Biochemist: Our target is a DUF3221 domain-containing protein from Pontibacter, and the binder is an 80-residue helical miniprotein. Here are the two chains we start from.
Target: MPDTQPDVYGYITHIKYTAKNGSKSSAVVAVKSLEDVVSTYKDASVRIDEHTLMENEVGEKLDIGQLREGHQIQAWFEGEVQEKDPVLGYAKAVRISP
Starting binder: SERARLREAGLLSDETLEEELYEDTMALYRRYSPRQQRRLQRQLERRLRHFEAEAGSPFARRQARAYRRILRAIRREQAA

Modelled complex:
């Protein structure tokens, strides 16, 4: 799990799952920023897939099916960020808290 | 399962979503060390303030109700 400033730090407002071969393999989560956190972007769409490192705050691995609206998320992007409103990026890592 | 299909379609009731948030949070809280429990409690208090400030939104009201319930449960366990 990265120890740098997250690119996104907020709460999940919506989850769109993508199934592949009948199983969940990726999701795009809508994130609204928290007021008193430091992050590169404010509101964002975060793409998560089977290669994304997903952990809770105690370092236990999570899977995509454990994402919930209202959970707190920190995300670290990899590669190009699409300059949309809100921005869209692929997460190499996410940290999830209820 | 039926719940999973309803979740993907956005059809879960507010009551179901609140109960899930409560159950998931309390399960994690009970597994935490005392230091982790204090940190989670502070985070939940911050989240409650955030959602109370957005009280015009149905989503924010649902979240605030859930976090109030969770914090009451935590405080009861601390007093026991």
């Amino acid at each position: 799990m990265p120890d740098t400033q997250p690119d996104v730090y907020g709460y999940i407002t919506h989850i769109k799952y993508t199934a592949k071969n009948g199983s969940k393999s990726s999701a795009v989560v809508a994130v609204k920023s928290l007021e008193d956190v430091v992050s590169t972007y404010k509101d964002a769409s975060v793409r998560i897939d089977e290669h994304t490192l997903m952990e809770n705050e105690v370092g236990e691995k999570l899977d995509i099916g454990q994402l919930r609206e209202g959970h707190q998320i920190q995300a670290w992007f990899e590669g190009e960020v699409q300059e949309k409103d809100p921005v869209l990026g692929y997460a190499k890592a996410v940290r999830i808290s209820p | 399962s039926e719940r999973a299909r309803l979740r993907e379609a956005g059809l879960l009731s507010d009551e179901t979503l609140e109960e899930e948030l409560y159950e998931d949070t309390m399960a994690l809280y009970r597994r935490y060390s005392p230091r982790q429990q204090r940190r989670l409690q502070r985070q939940l208090e911050r989240r409650l303030r955030h959602f109370e400030a957005e009280a015009g939104s149905p989503f924010a009201r649902r979240q605030a109700r859930a976090y109030r319930r969770i914090l009451r449960a935590i405080r009861r366990e601390q007093a026991a």
How does this design sit on the target?

Structural biologist: It lays four helices against strands and loops of the target. Binder residues E20 and D24 form salt bridges with target R68, and E8 forms one with target K24. T25 and L28 rest on target P98, Y32 covers V58, R31 pairs with E60, and F59 covers Y11 and T13. Bear in mind that every structure and every binding outcome we discuss is computed; nothing here has been measured.

Biochemist: Trial 1 is a single replacement on helix 2, D24K. What happens when that acid becomes a base?

Structural biologist: D24 is a salt-bridge partner of target R68. The replacement ranks worse than the parent, so the starting design stays. The model gives no reliable placement for K24, so there are no new contacts to read. A likely reason is charge: lysine would face arginine, like against like.

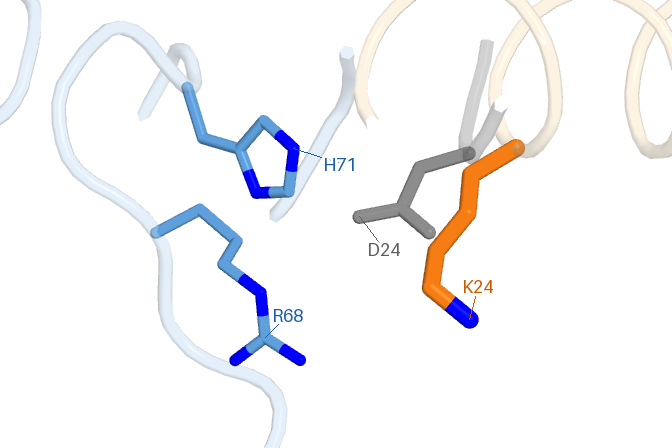
Close-up of D24K with target residues R68 and H71; the old side chain is gray, the new one orange and the target blue. In every panel, a dashed line is a polar contact in that particular model; a bond that most other predictions lack is treated as absent in the text.

Biochemist: Trial 2 goes back to that parent and combines E8P/L21V/D24Q. What is at stake at each site?

Structural biologist: E8 touches target Y17 and K24, L21 only grazes H71 and P98, and D24 holds R68. The trio is inferior by the score, and the parent is kept. Its pose is too uncertain to interpret. Glutamine has no charge to offer R68, which may contribute, but the three effects can't be separated.

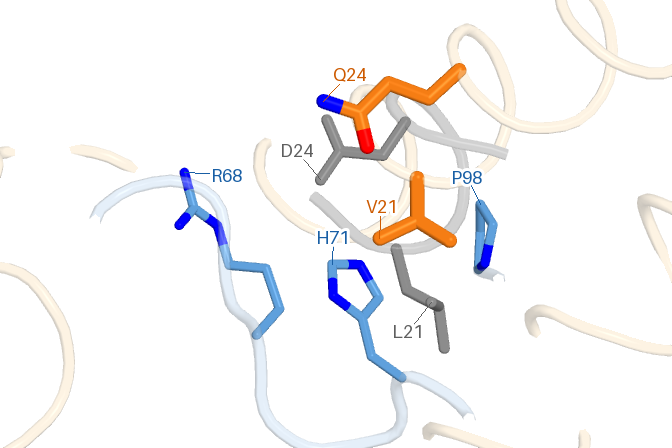
Close-up of D24Q and L21V with target residues R68, H71 and P98.

Biochemist: Trial 3 is L21A/S57D/A73D. Only L21 has any contact to lose, and a slight one. Does the set help?

Structural biologist: It ranks better and becomes the new parent. A21 now rests against target R68, while D57 and D73 touch nothing steadily. Elsewhere, L40 and L44 gain contact with P98 and F51 gains G70, though E20 loses its salt bridge with R68. The added nonpolar contact with P98 may help, but no single replacement can claim the credit.

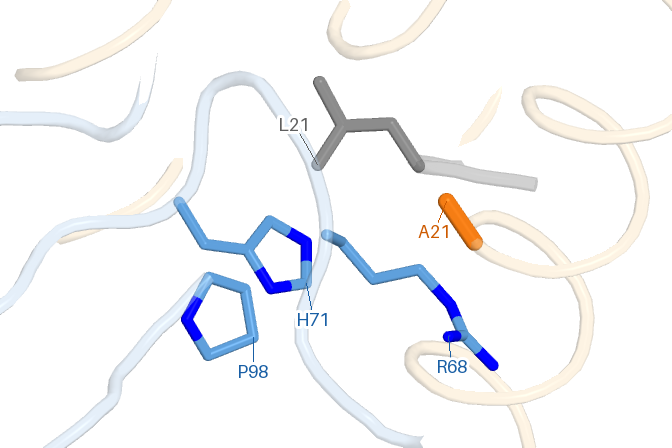
Close-up of L21A with target residues R68, H71 and P98.

Biochemist: Trial 4 applies R7K/D24N/F59Y to the new parent. These look like mild swaps. What do the old residues do?

Structural biologist: R7 covers target Y17 and hydrogen-bonds to the backbone of G65, despite sitting near the like-charged R68. D24 bridges R68, and F59 lies on Y11, T13, E69 and G70. The combination ranks far worse and is dropped, with no dependable pose. Asparagine removes the charge that pairs with R68, a plausible part of the loss, though the other two may matter as well.

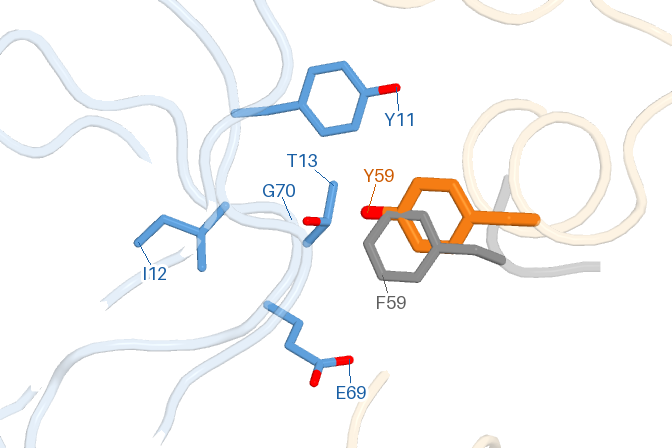
Close-up of F59Y with target residues Y11, I12, T13, E69 and G70.

Biochemist: Trial 5 tries R7L/E8Q/R47K on the same parent. R7 and E8 both lie on Y17, and R47 hydrogen-bonds to target Q72. What changes?

Structural biologist: Almost nothing by the score: it ranks level with the parent, which stays in place. L7 keeps Y17 but not the G65 hydrogen bond, and Q8 only skims Y17 and A19. K47 hydrogen-bonds to the backbone of G70 and P98 instead. R3 picks up a hydrogen bond to the G65 backbone, so gains may be offsetting losses.

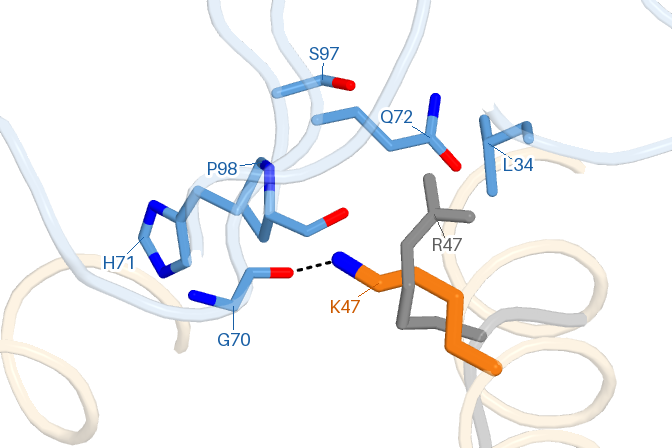
Close-up of R47K with target residues L34, G70, H71, Q72, S97 and P98.

Biochemist: Trial 6 returns to two of those sites with R7H/E20V/R47V. E20 only grazes R68 in this parent. How does the set fare?

Structural biologist: Far worse than the parent, which we keep. The model cannot place the variant with confidence. Valine's side chain can't hydrogen-bond as arginine or lysine can at position 47, which may hurt, but the blame stays shared among the three.

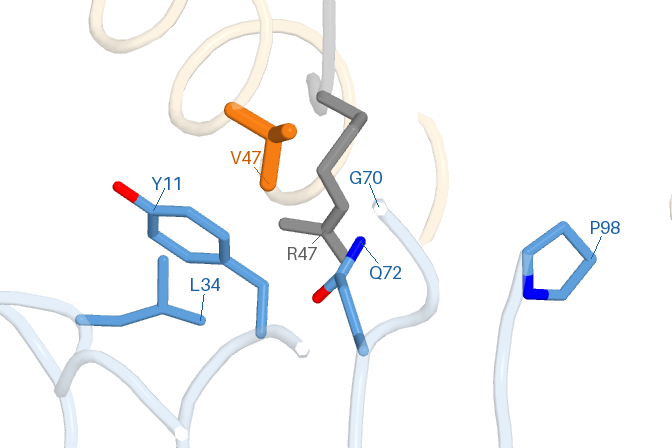
Close-up of R47V with target residues Y11, L34, G70, Q72 and P98.

Biochemist: Trial 7 is T16A alone, on helix 2. Does T16 touch the target at all?

Structural biologist: No, and neither does A16. Even so, the replacement ranks far better and sets a new parent. E20 now packs against R68 and Q43 hydrogen-bonds to the backbone of P98, while the R39 salt bridge with E57 and the F51 contact with G70 disappear. That mixed exchange doesn't explain so large a gain. Alanine favors helices more than threonine does, so a steadier helix is one possibility.

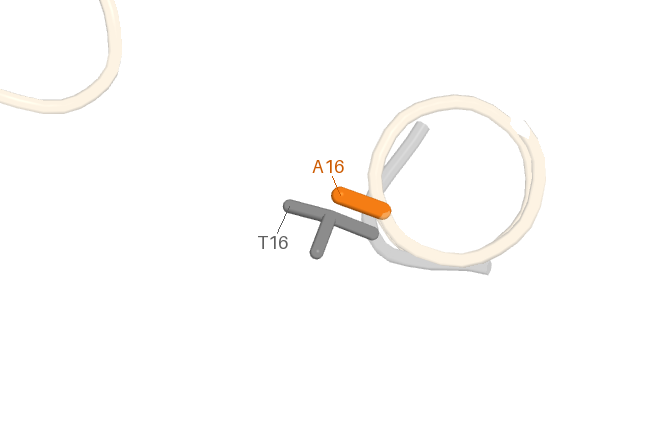
Close-up of T16A, with no target residue near enough to be drawn.

Biochemist: Trial 8 is Y67N on helix 4. Y67 hydrogen-bonds to the backbone of target G70 and lies on P98. Can asparagine stand in?

Structural biologist: It ranks worse, so Y67 remains. N67 has no steady contact with the target, and L44 also leaves P98. Regained salt bridges from E20 to R68 and from R39 to E57 don't make up for it. Asparagine is smaller and has no aromatic ring, which probably costs the contact with P98.

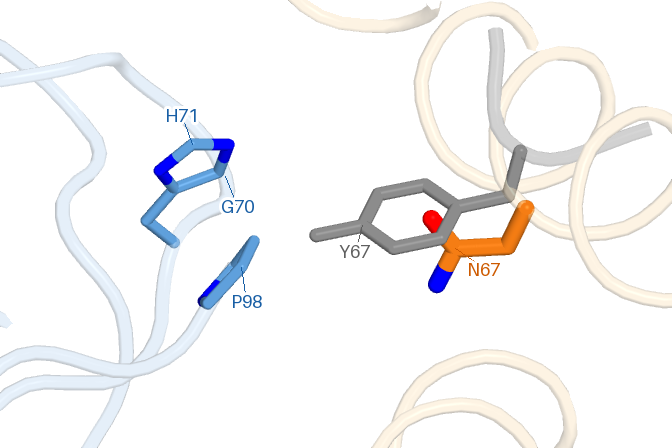
Close-up of Y67N with target residues G70, H71 and P98.

Biochemist: Trial 9 is Q63I, also on helix 4, where Q63 rests on G70. Would a greasier side chain do better there?

Structural biologist: By the score it is inferior, and the parent holds. I63 still rests on G70, so the local contact survives. The losses lie elsewhere: the E54 salt bridge with target K32 and the Y67 contact with P98. R47 and R62 gain polar contacts with S97 and E69. The contacts alone don't settle why it falls behind.

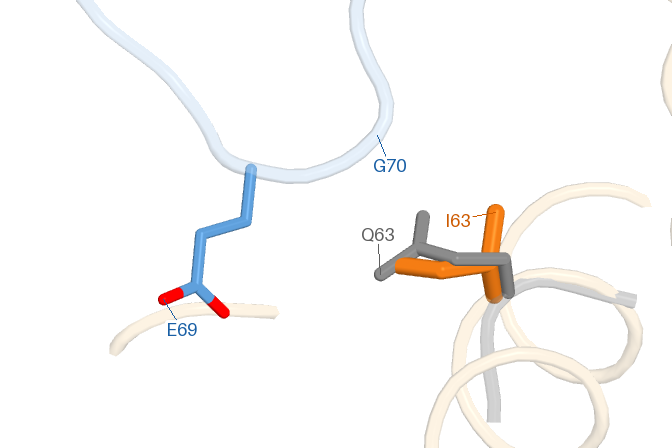
Close-up of Q63I with target residues E69 and G70.

Biochemist: Trial 10 is E8K/R31F/F59Y. So Y17 loses an acid, E60 its salt-bridge partner, and Y11, T13 and E69 a phenylalanine?

Structural biologist: Yes, and the result ranks far worse, leaving the parent unchanged. No trustworthy pose emerges. Phenylalanine can't form a salt bridge with E60, which is one likely cost among three that remain entangled.

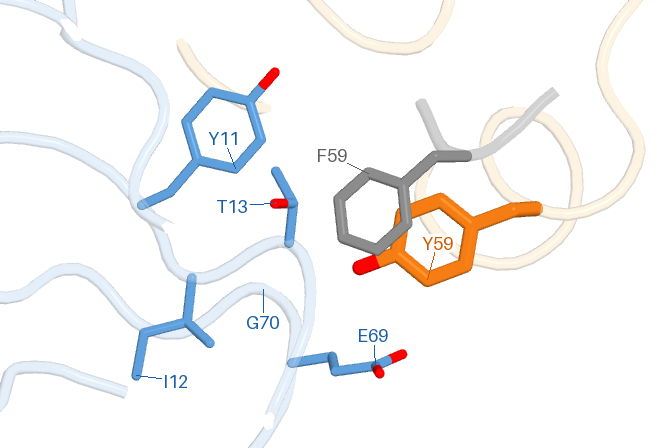
Close-up of F59Y with target residues Y11, I12, T13, E69 and G70.

Biochemist: Trial 11 isolates position 8 with E8D. The charge is the same and the side chain is one carbon shorter. Does that matter?

Structural biologist: A great deal, according to the model: it ranks far worse, and E8 is retained. D8 no longer reaches Y17 in any steady way. E20 also leaves R68, R47 loses Q72, and E54 loses K32. Since the charge is unchanged, the shorter side chain is the likely culprit.

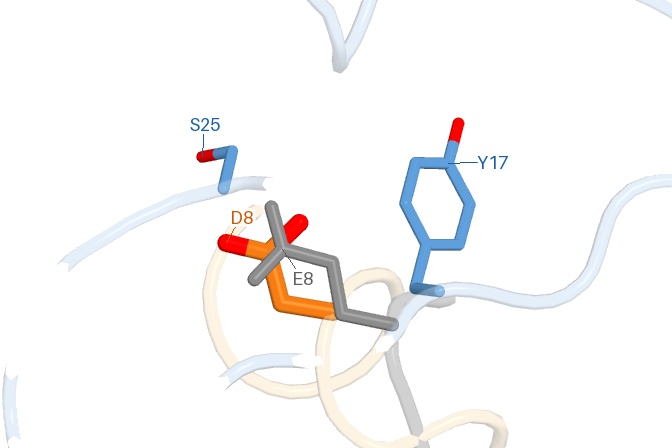
Close-up of E8D with target residues Y17 and S25.

Biochemist: Trial 12 makes the same kind of swap on helix 3, E54D. E54 hydrogen-bonds to target Y11 and bridges K32. Is it just as sensitive?

Structural biologist: Here the score barely moves. The variant ranks on a par with the parent, which is not replaced. D54 gives up Y11 but keeps the K32 salt bridge, as expected if the negative charge matters most. R7 loses its hydrogen bond to G65, while E8 gains contact with K24 and R39 bridges E57 again.

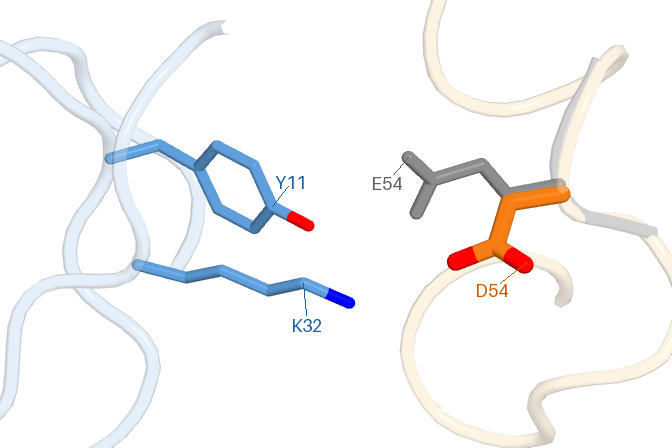
Close-up of E54D with target residues Y11 and K32.

Biochemist: Trial 13 puts both shortened acids together with a helix 3 change, E8D/L44H/E54D. L44 sits on P98. What comes of it?

Structural biologist: It ranks far worse, and the parent survives. The pose is unreliable. E8D alone is already costly and E54D alone is neutral, so E8D may account for much of the drop. What L44H adds can't be told.

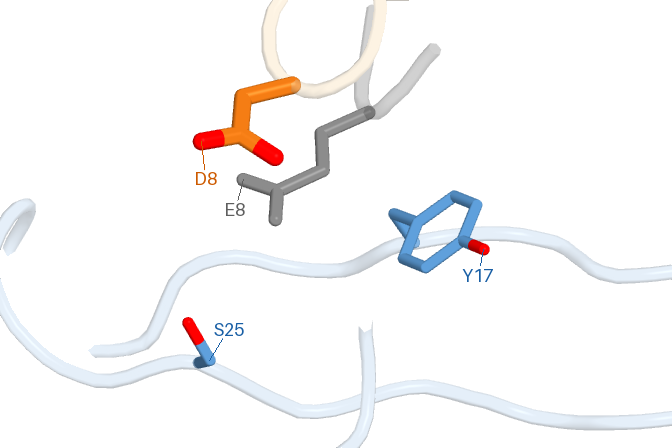
Close-up of E8D, with the variant laid onto the earlier design's pose, and target residues Y17 and S25.

Biochemist: Trial 14 is Y32D, in the loop after helix 2, where Y32 covers target V58. What does an acid do there?

Structural biologist: It is inferior by a wide margin, so Y32 stays. The model finds no convincing arrangement. A small charged side chain is a poor match for nonpolar V58, which is the probable reason.

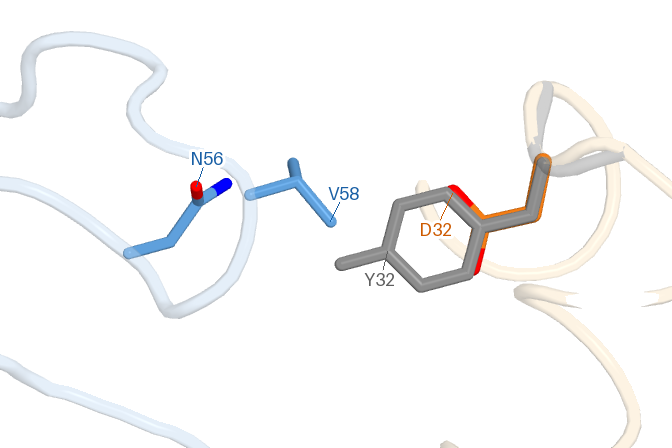
Close-up of Y32D, with the variant laid onto the earlier design's pose, and target residues N56 and V58.

Biochemist: Trial 15 is H50Q on helix 3. H50 lies on target Y11 and L34. Is giving that up a risk?

Structural biologist: The replacement ranks better and becomes the parent. Q50 makes only light contact with L34 and D36, while F51 regains G70. Position 50 itself touches less than before, so its contacts don't account for the gain.

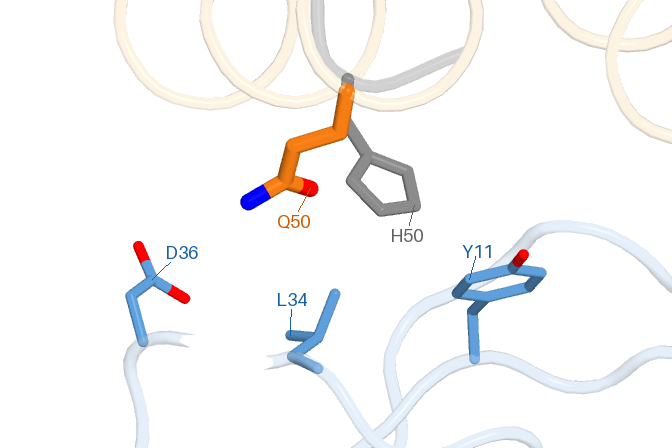
Close-up of H50Q with target residues Y11, L34 and D36.

Biochemist: Trial 16 takes that parent and makes three sites aliphatic, R7V/R31L/F51L. R7 holds Y17 and G65, R31 bridges E60, and F51 lies on Y11 and G70. Does it tolerate this?

Structural biologist: No; it ranks far worse and is set aside, without a pose worth reading. Leucine can't pair with E60's charge, which may be part of it. Leucine at position 7 did no net harm within trial 5, so R7V can't simply be blamed.

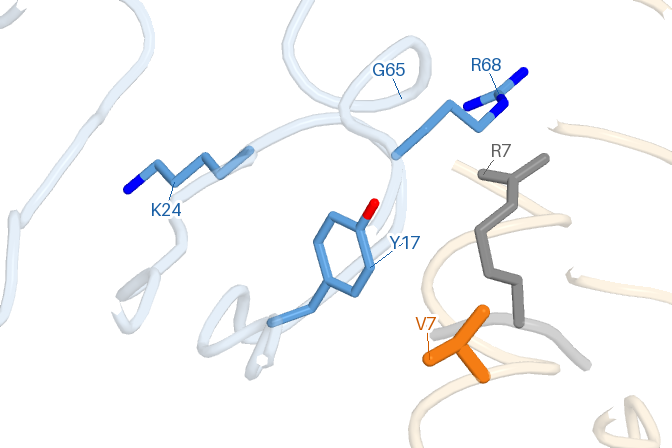
Close-up of R7V with target residues Y17, K24, G65 and R68.

Biochemist: Trial 17 is F51N/E54D/F59Y. Two phenylalanines on the Y11 side change, along with E54, which hydrogen-bonds to Y11. How does it rank?

Structural biologist: Far worse, so the parent stands. The placement is again uncertain. E54D is neutral alone, which points toward the phenylalanines. Polar asparagine replacing an aromatic ring is a likely cost, but F59Y is not tested separately.

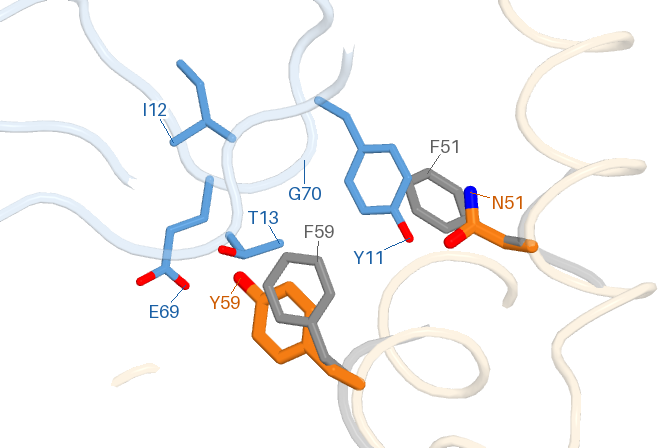
Close-up of F59Y and F51N, with the variant laid onto the earlier design's pose, and target residues Y11, I12, T13, E69 and G70.

Biochemist: Trial 18 is Y29F on helix 2. Y29 has no steady target contact. Does removing its hydroxyl register?

Structural biologist: The two designs are essentially tied, and the parent is left as it is. F29 touches nothing on the target either, which fits the lack of effect.

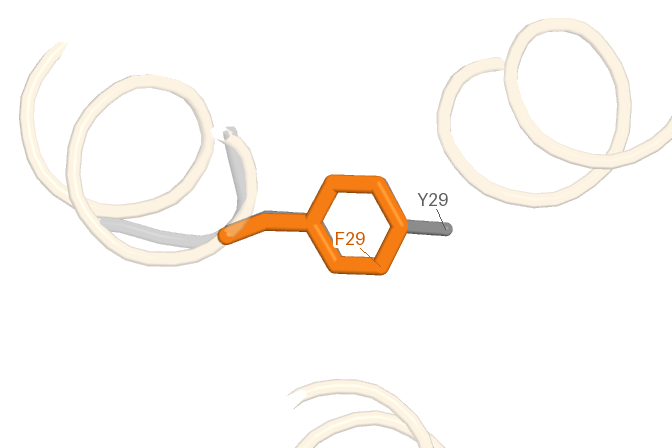
Close-up of Y29F, with no target residue near enough to be drawn.

Biochemist: Trial 19 is L17K/E18A/Y32F. L17 and E18 make no steady contact, and Y32 covers V58. What does the set do?

Structural biologist: It is superior by the score and takes over as parent. K17 forms a salt bridge with target E69, A18 stays clear of the target, and F32 still covers V58. E20 regains its salt bridge with R68, while F51 loses G70. Opposite charges at K17 and E69 offer a sensible reason, but the three replacements are not separated.

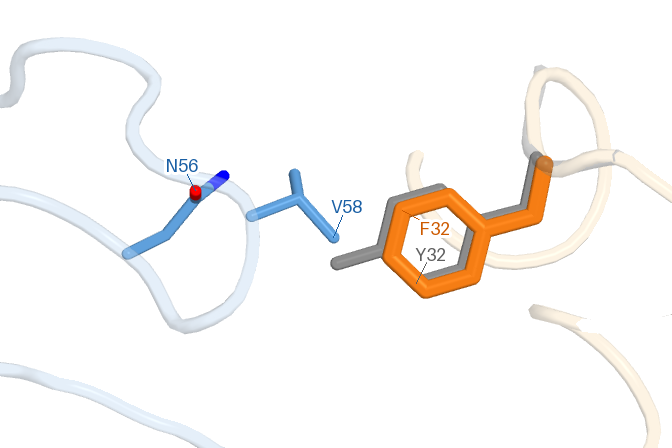
Close-up of Y32F with target residues N56 and V58.

Biochemist: Which design is the overall best, then?

Structural biologist: The one from trial 19. It carries T16A/L17K/E18A/L21A/Y32F/H50Q/S57D/A73D, is predicted to be far better than the start, and has a confidently modelled interface.
Final binder: SERARLREAGLLSDEAKAEEAYEDTMALYRRFSPRQQRRLQRQLERRLRQFEAEAGDPFARRQARAYRRILRDIRREQAA

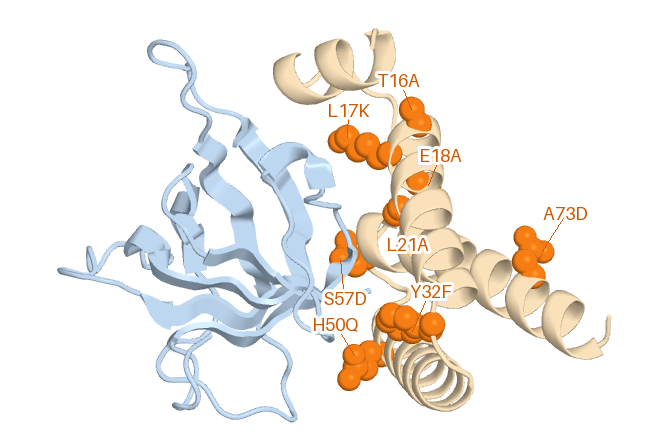
The whole final complex, with the target pale blue, the binder pale orange and the side chains that differ from the start shown as orange spheres.

Biochemist: What does this target seem to want from a binder?

Structural biologist: The predictions favor matching its charges first. Target R68 wants acids, D24 above all: lysine there ranks worse alone, and neutral replacements appear only in losing sets. R31 suits E60, K17 suits E69, and an acid at 54 suits K32, whether glutamate or aspartate.

Next come the nonpolar and aromatic contacts. T25, L28, L40, L44 and Y67 meet P98, and Y67 is worth keeping over asparagine. Position 32 wants an aromatic ring over V58, not an acid. F51 and F59 cover the Y11 side; every set that changes either one loses badly, though neither is tested alone.

At Y17, glutamate at position 8 is favored and aspartate is clearly to be avoided; glutamine is tolerated in one mixed set. R7 adds contact with Y17 and G65, but its own value is unresolved. Position 47 accepts lysine in a neutral set, while valine appears only in a poor one.

Finally, contacts aren't everything. T16A and H50Q each help alone without gaining contact at their own positions, so residues off the interface or at its edge deserve testing too.